The target, a tail assembly chaperone from Halobacteria (possibly one domain of it): MAQTDNSNTVTDLETYREYILGVRITERTTADGETRYRFEAPDHQRIAFDDPDMATLYADVYFDVNGFQEAGTGDRGVPPTVIQAGRDTLVAYFLTQDGVDVHWAASFYGEKPEKIERYVSRVRKRSKKIREGAKEQGHV

The starting design, a 68-residue minibinder: QARPRAKGPSGRRFLEQLARFLIIAIRVRLRRRREYGEEEEEEEEDGGGPMSIAELRQILRRALEVLQ

Predicted starting complex, target first:
């Protein structure tokens, strides 16, 4: 079973965002009105987010590096493929972690917050281009 | 869940494992350079592309500093 999403009975399950290649984000609402956003991918443990923007960013990183596998998410730190991809990909991954925001990442990198935002924008744009290119080749 | 935004990753384990992976990445890069004659990766001004060994070391130092 998933890590933190078993506190209440799920009363509404919808696709929040459909991607290609079997990747999606599902929206799970419990009877008490709490909503979780679960990242799902074929070769990846499911991971849940409270913030849909975090789930979407996680998916962007996933596509940007052509996928990765998380065994025991959080226990292994950062996937090696993310580290090797570059500073923009790495900071986008940091921002998917609890307690990390643009200001923390900026301080960590010794950069201004605006530069962190540019890094994230580059990752999102590359991820979108990858997905659009694959769709044009008939991948679903 | 509302958390203070300026504190960084909620668990120290994230940064500890990041540091371990950075050490490994640096060692692999140094071994490849020695064994295959591969050149150091150039860093783009706006952060695209693979990090250099120097940049990996800088991030490692920052992770260790935060962990202290």

The site pairs a hydrophobic surface (target V78, I83, L90, F94, W104 and F108) with charged neighbours (target R87, D88 and R122). The binder meets it with F14, L18 and F21 on helix 1, I59, R62 and V66 on helix 2, and D46, G47 and M51 in the connecting loop. All structures and binding changes here are computed predictions, not measurements. Each round edits the parent, the best design so far.

Round 1 is S10Y, early in helix 1, where serine shares a backbone hydrogen bond with target D98. The thing to know about S10Y is that it weakens the predicted interaction. The variant cannot be placed reliably on the target, so there are no contacts to explain the loss.

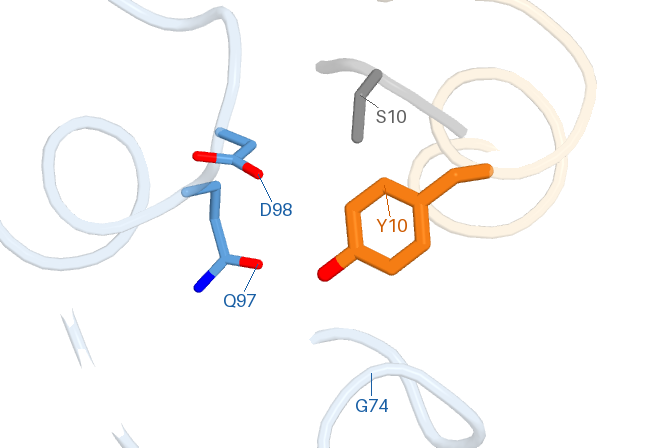
S10Y laid onto the parent's pose near target G74, Q97 and D98, with the old side chain gray, the new one orange and target residues blue. Throughout, dashed lines are the polar contacts of just the one model drawn; the text counts only contacts that most of the models share.

Round 2 pairs R3H with S10H. R3, in the opening loop, has no lasting contact, and S10 has its backbone bond to target D98. Honestly, the mutant looks like a wash in the prediction. H3 stays free, H10 rests against target D98 and G99, and binder F14 leaves target G77. Position 10 evidently has room for some larger side chains.

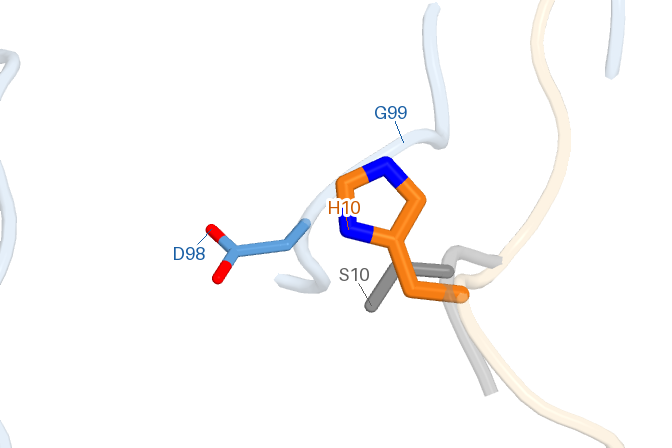
S10H beside target D98 and G99.

Round 3 is R5P, at another loop arginine with no regular partner on the target. On the matter of R5P, predicted binding is essentially unaffected. P5 only grazes target W104, and binder G47 adds a backbone bond to target R87. Position 5 is probably too peripheral to count for much.

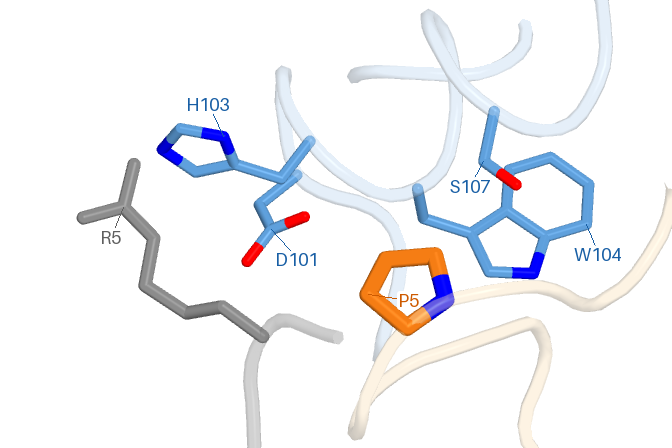
R5P near target D101, H103, W104 and S107, with the parent laid onto the new pose.

Round 4 combines A6P and F21A. Loop residue A6 brushes target D101 and W104, while F21 in helix 1 lies against target V78 and I83. The pair is predicted to benefit binding, and the variant becomes the parent. P6 skims target W104, and A21 just reaches the ring's former partners. Binder S10 gains a hydrogen bond to target D98, binder M51 meets target L90, and binder F14 loses target G77. Proline may steady the loop, or alanine may let the helix settle better; their effects cannot be separated.

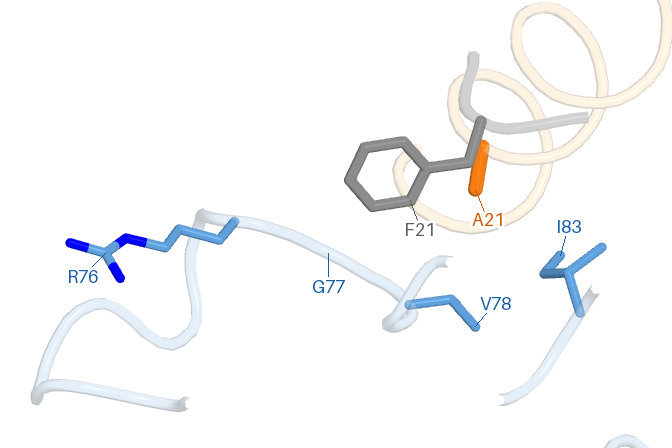
F21A beside target R76, G77, V78 and I83.

Round 5 is I59T, in helix 2, where isoleucine touches target F108 and Y109. The variant's computed affinity roughly matches the parent's. T59 keeps only target F108, while binder R62 picks up target Y109, perhaps compensating for the smaller side chain. Binder D46 and M51 lose their packing against target R122 and L90, respectively. I59 stays.

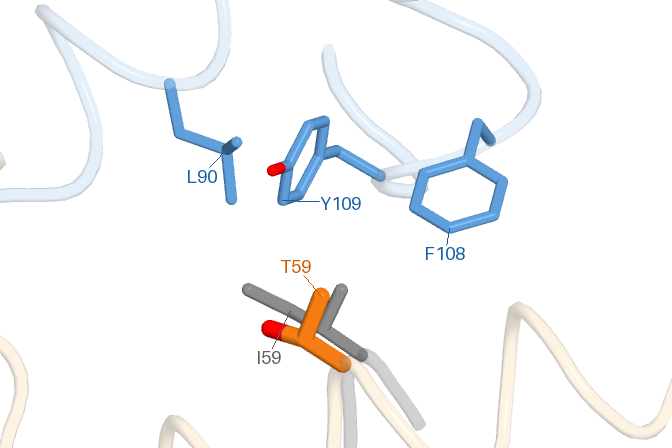
I59T with target L90, F108 and Y109.

Round 6 is G11L, at a helix 1 glycine that hardly reaches target D98. If G11L is introduced, the predicted verdict is improvement, so the edit is carried forward. L11 lies against target W104, and binder D46 gains a backbone hydrogen bond with target R122. Leucine plausibly helps by covering part of the indole ring, and it also favors a helix more than glycine does.

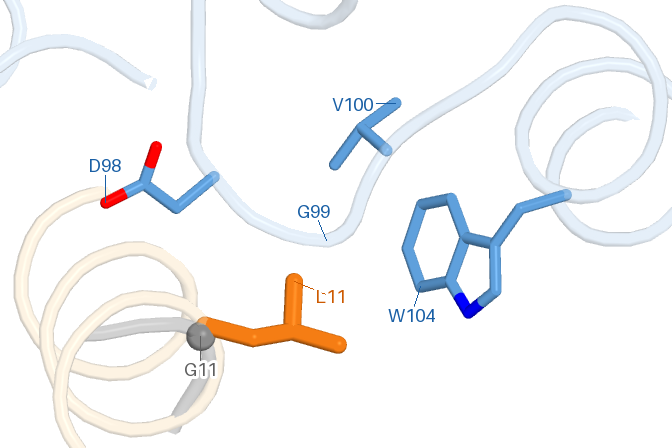
G11L with target D98, G99, V100 and W104.

Round 7 makes D46Q and G47M in the connecting loop. D46 meets target R122 through a salt bridge, packing and a backbone hydrogen bond; G47 bonds backbone to backbone with target D88. The thing to know about this pair is that it leaves the modelled interaction about where it was. Q46 disengages, while M47 keeps the backbone bond and reaches target K115, Y119 and R122. The new packing may offset the lost charge pair.

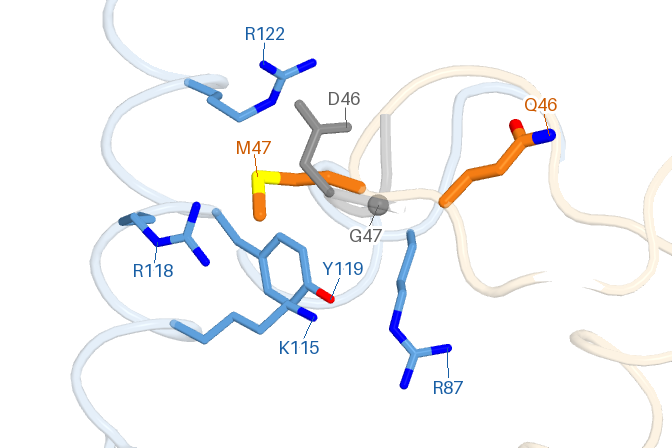
D46Q and G47M with target R87, K115, R118, Y119 and R122.

Round 8 is E45P, at a loop glutamate that makes no consistent contact. Honestly, the prediction for this mutant looks like a draw. P45 also stays clear of the target, which probably explains why removing the charge and stiffening the backbone here matter so little.

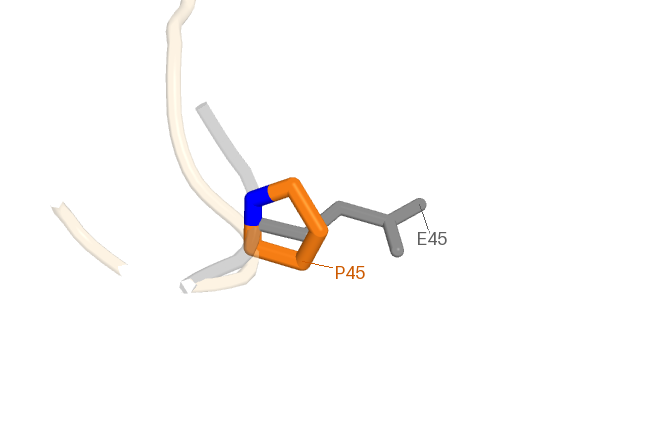
E45P, with no target residue near enough to draw.

Round 9 is L22M, where the helix 1 leucine sits against target I83. As for L22M, computed binding is about unchanged. Methionine touches the same residue, suggesting that either hydrophobic side chain can do this job. The parent keeps leucine.

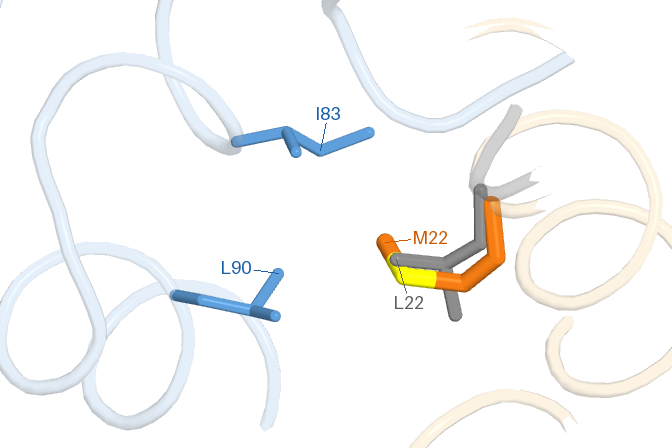
L22M beside target I83 and L90.

Round 10 is L15E, at a helix 1 leucine that leans on target W104. Relative to the parent, L15E is expected to be detrimental to binding. E15 still touches target W104 and even hydrogen-bonds to it, but the surrounding packing shifts. Binder L18 and I59 gain target F108 and L90, respectively, while binder L22, M51 and I59 lose target I83, L90 and Y109. One hydrogen bond probably cannot repay the cost of stripping water from a carboxylate in such nonpolar surroundings.

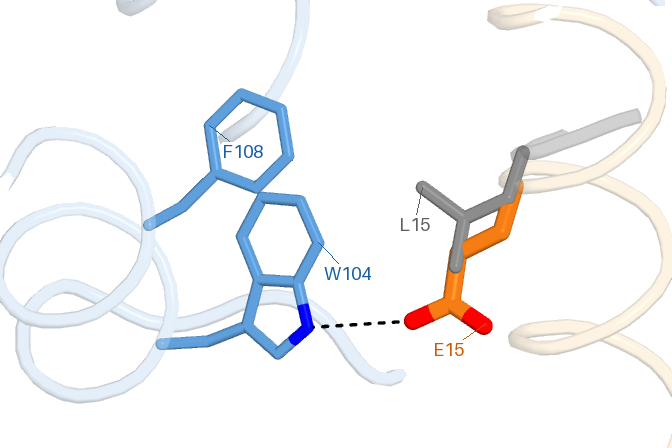
L15E with target W104 and F108.

Round 11 joins S10R and G47V. In this parent S10 only brushes target D98, and G47 has its backbone bond to target D88. For the double variant, predicted affinity is level with the parent's. R10 settles against target D98, V47 has no stable contact, and binder D46 loses its backbone bond with target R122. A gain and a loss may cancel, or both may be minor.

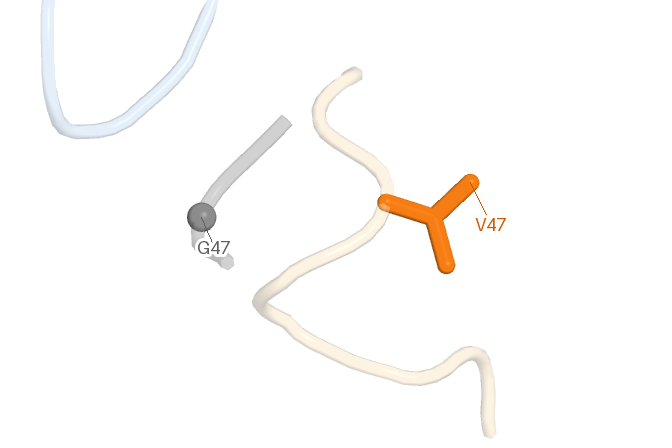
G47V, with the parent laid onto the new pose and no target residue near enough to draw.

Round 12 makes L11M and R62K. L11 covers target W104; R62, in helix 2, touches target F108 and hydrogen-bonds to the backbone of target S107 and F108. With both edits in, the computed verdict is no real change. M11 spreads over target G99, V100 and W104, while K62 keeps both interactions with target F108 and drops the other bond. These conservative swaps seem to preserve the chemistry that matters, and neither is carried forward.

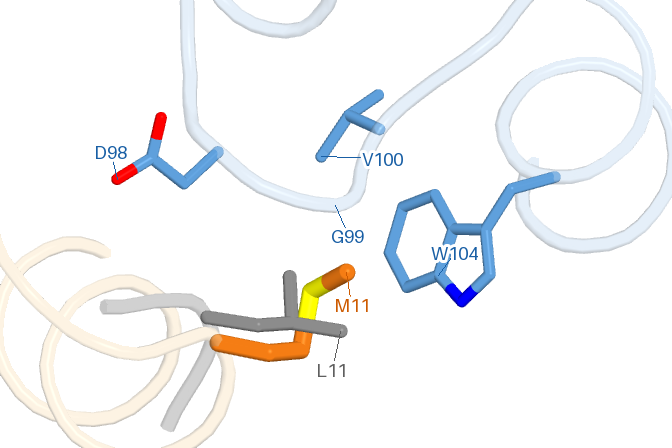
L11M with target D98, G99, V100 and W104.

Round 13 pairs D46E with G48D. D46 is salt-bridged to target R122, and G48 lightly touches target D88 and R122. The thing to know here is that the predicted interaction holds about steady. E46 keeps a backbone bond with target R122 and bridges to target K115, but approaches the like charge of target E111. D48 takes over the salt bridge to target R122, and binder G47 loses its bond to target D88. The charges appear to trade partners without net gain.

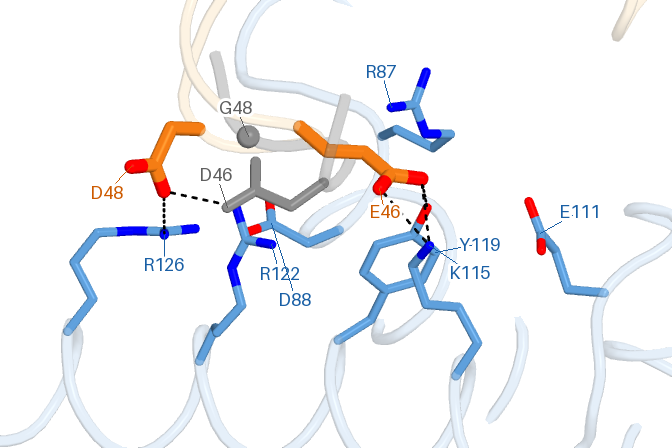
D46E and G48D among target D88, E111, K115 and R122.

Round 14 is A63Q, at a helix 2 alanine set against target F108. Honestly, this mutant looks like a large step backward in predicted binding. No dependable bound arrangement emerges, so the new contacts are unknown. A reasonable guess is that the helix lies too close to the aromatic ring to admit a longer, polar side chain.

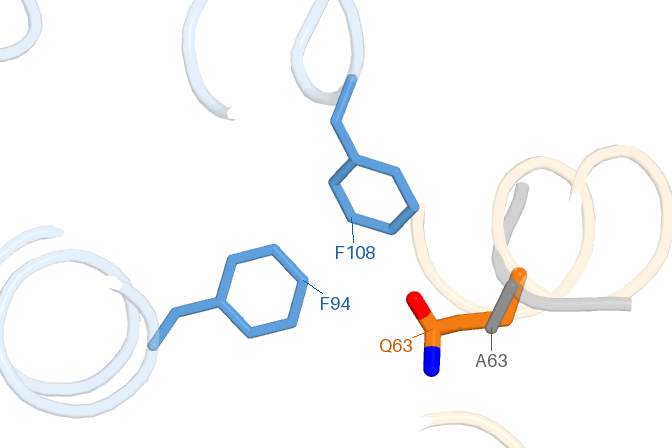
A63Q with target F94 and F108.

Round 15 is L18V, in helix 1, where leucine contacts target V78, L90 and F94. By the prediction, L18V is likely beneficial for binding, and it joins the parent. V18 keeps target V78 and F94 and gives up target L90, while binder L15 now reaches target F108. The shorter side chain may let its neighbour on the helix fit more closely.

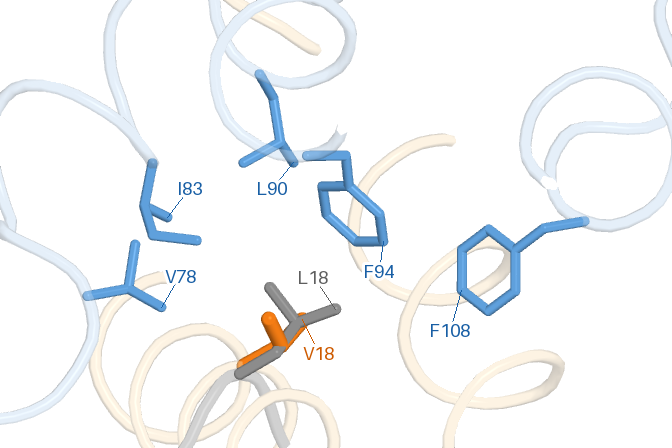
L18V among target V78, I83, L90, F94 and F108.

Round 16 is G47P, at the loop glycine whose backbone now bonds to both target R87 and D88. The variant's modelled affinity falls below the parent's. P47 loses those bonds and merely skims target R122. Binder D46 stops packing against that arginine, and binder M51 gains a backbone bond to target A85. Since variants with methionine or valine here hold level, albeit alongside other edits, proline's constrained backbone is a likelier cause than its size.

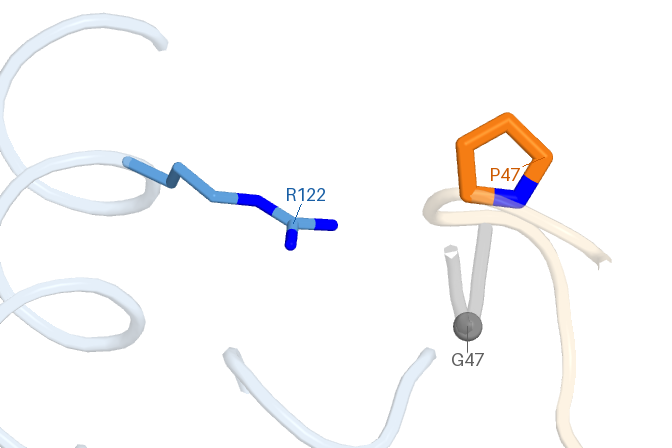
G47P near target R122, with the parent laid onto the new pose.

Round 17 is M51Q, at the loop methionine lying across target G86, R87 and L90. If M51Q is introduced, the expected result is impaired binding. Q51 keeps the first two contacts and hydrogen-bonds to the backbone of target A85, but loses target L90. Binder A25 gains target Q84, while the salt bridges from binder D46 to target R122 and from binder E55 to target R87 both break. Replacing the thioether with an amide seems to remove a hydrophobic anchor and shift the loop.

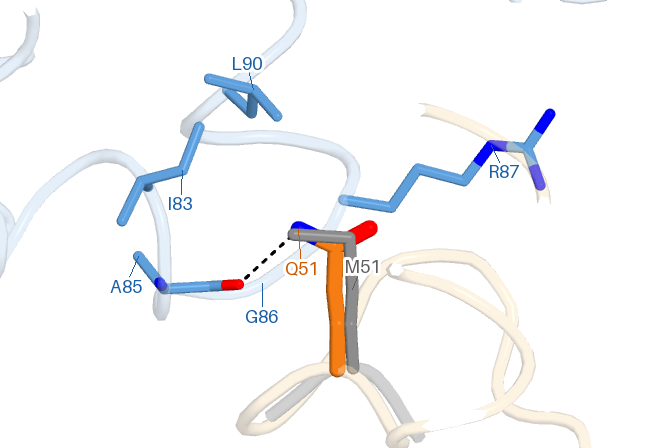
M51Q with target I83, A85, G86, R87 and L90.

Round 18 makes G47P and M51Q together, at the residues holding the backbone of target R87 and D88 and the surface of target G86, R87 and L90. The thing to know about the combination is that it greatly weakens the predicted interaction. Q51 again trades target L90 for a bond to target A85, and binder D46 again loses its packing on target R122. Yet P47 keeps the backbone bonds and touches target Y119 and R122. The two penalties may accumulate, though the contacts do not explain the size of the drop.

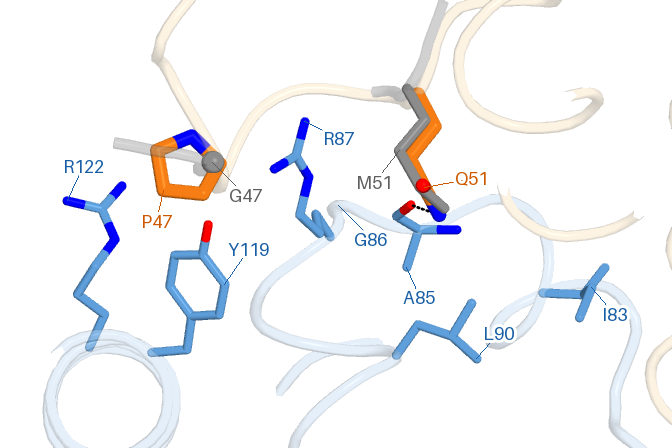
G47P and M51Q with target A85, G86, R87, L90, Y119 and R122.

Round 19 combines G47P with G49E. G47 bonds to the backbone of target R87 and D88, while G49 grazes target A85, G86 and R87. Honestly, this mutant looks like a step backward in the prediction. E49 is as loosely engaged as the glycine, and P47 keeps the backbone bonds while touching target D88, Y119 and R122. Binder M51 gains a backbone bond to target A85, but binder D46 and I59 lose their packing on target R122 and Y109. Missing backbone bonds thus cannot explain every P47 result; an unfavorable loop shape might.

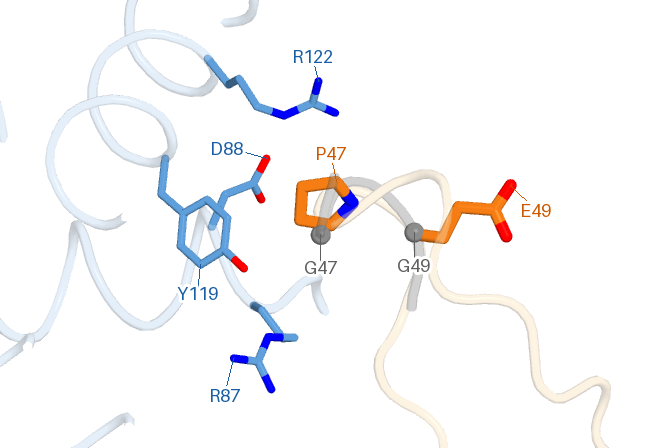
G47P and G49E with target R87, D88, Y119 and R122.

The best design overall comes from round 15 and carries A6P, G11L, L18V and F21A: QARPRPKGPSLRRFLEQVARALIIAIRVRLRRRREYGEEEEEEEEDGGGPMSIAELRQILRRALEVLQ

Its predicted binding is far better than the starting design's, and its interface is modelled with confidence.

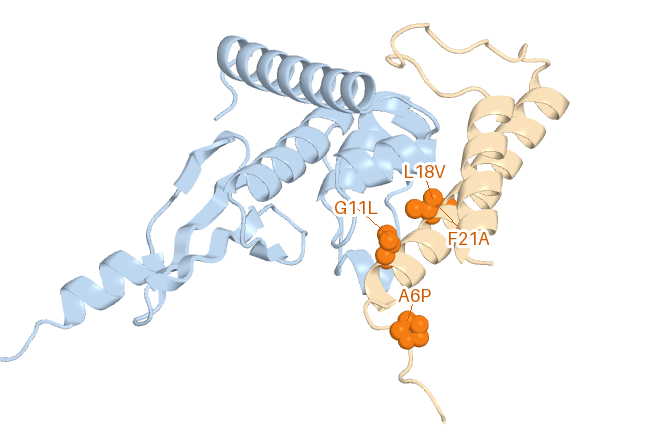
The final complex, with the target pale blue, the binder pale orange and the side chains that differ from the start as orange spheres.

The predictions favor a closely fitted hydrophobic face on helix 1. Binder position 11 suits leucine or methionine against target W104, F14 lies on target Y93, F94 and Q97, and binder L15 spans target F94, W104 and F108. Further along, smaller side chains do well: valine at 18 against target V78 and F94, and alanine at 21 against target I83, although that alanine is tested only together with A6P. Leucine or methionine serves at 22.

Helix 2 gathers around target F108, using binder I59, A63 and V66, with arginine or lysine at 62 bonding to the target backbone. Binder E55 pairs with target R87. In the connecting loop, the predictions favor methionine at 51 reaching target L90 and find nothing better than glycine at 47, while the salt bridge from binder D46 to target R122 appears replaceable. They argue against tyrosine at 10, glutamate at 15, proline at 47 and glutamine at 51 or, especially, 63. On this surface, an added hydrogen bond is not predicted to make up for disturbed hydrophobic packing.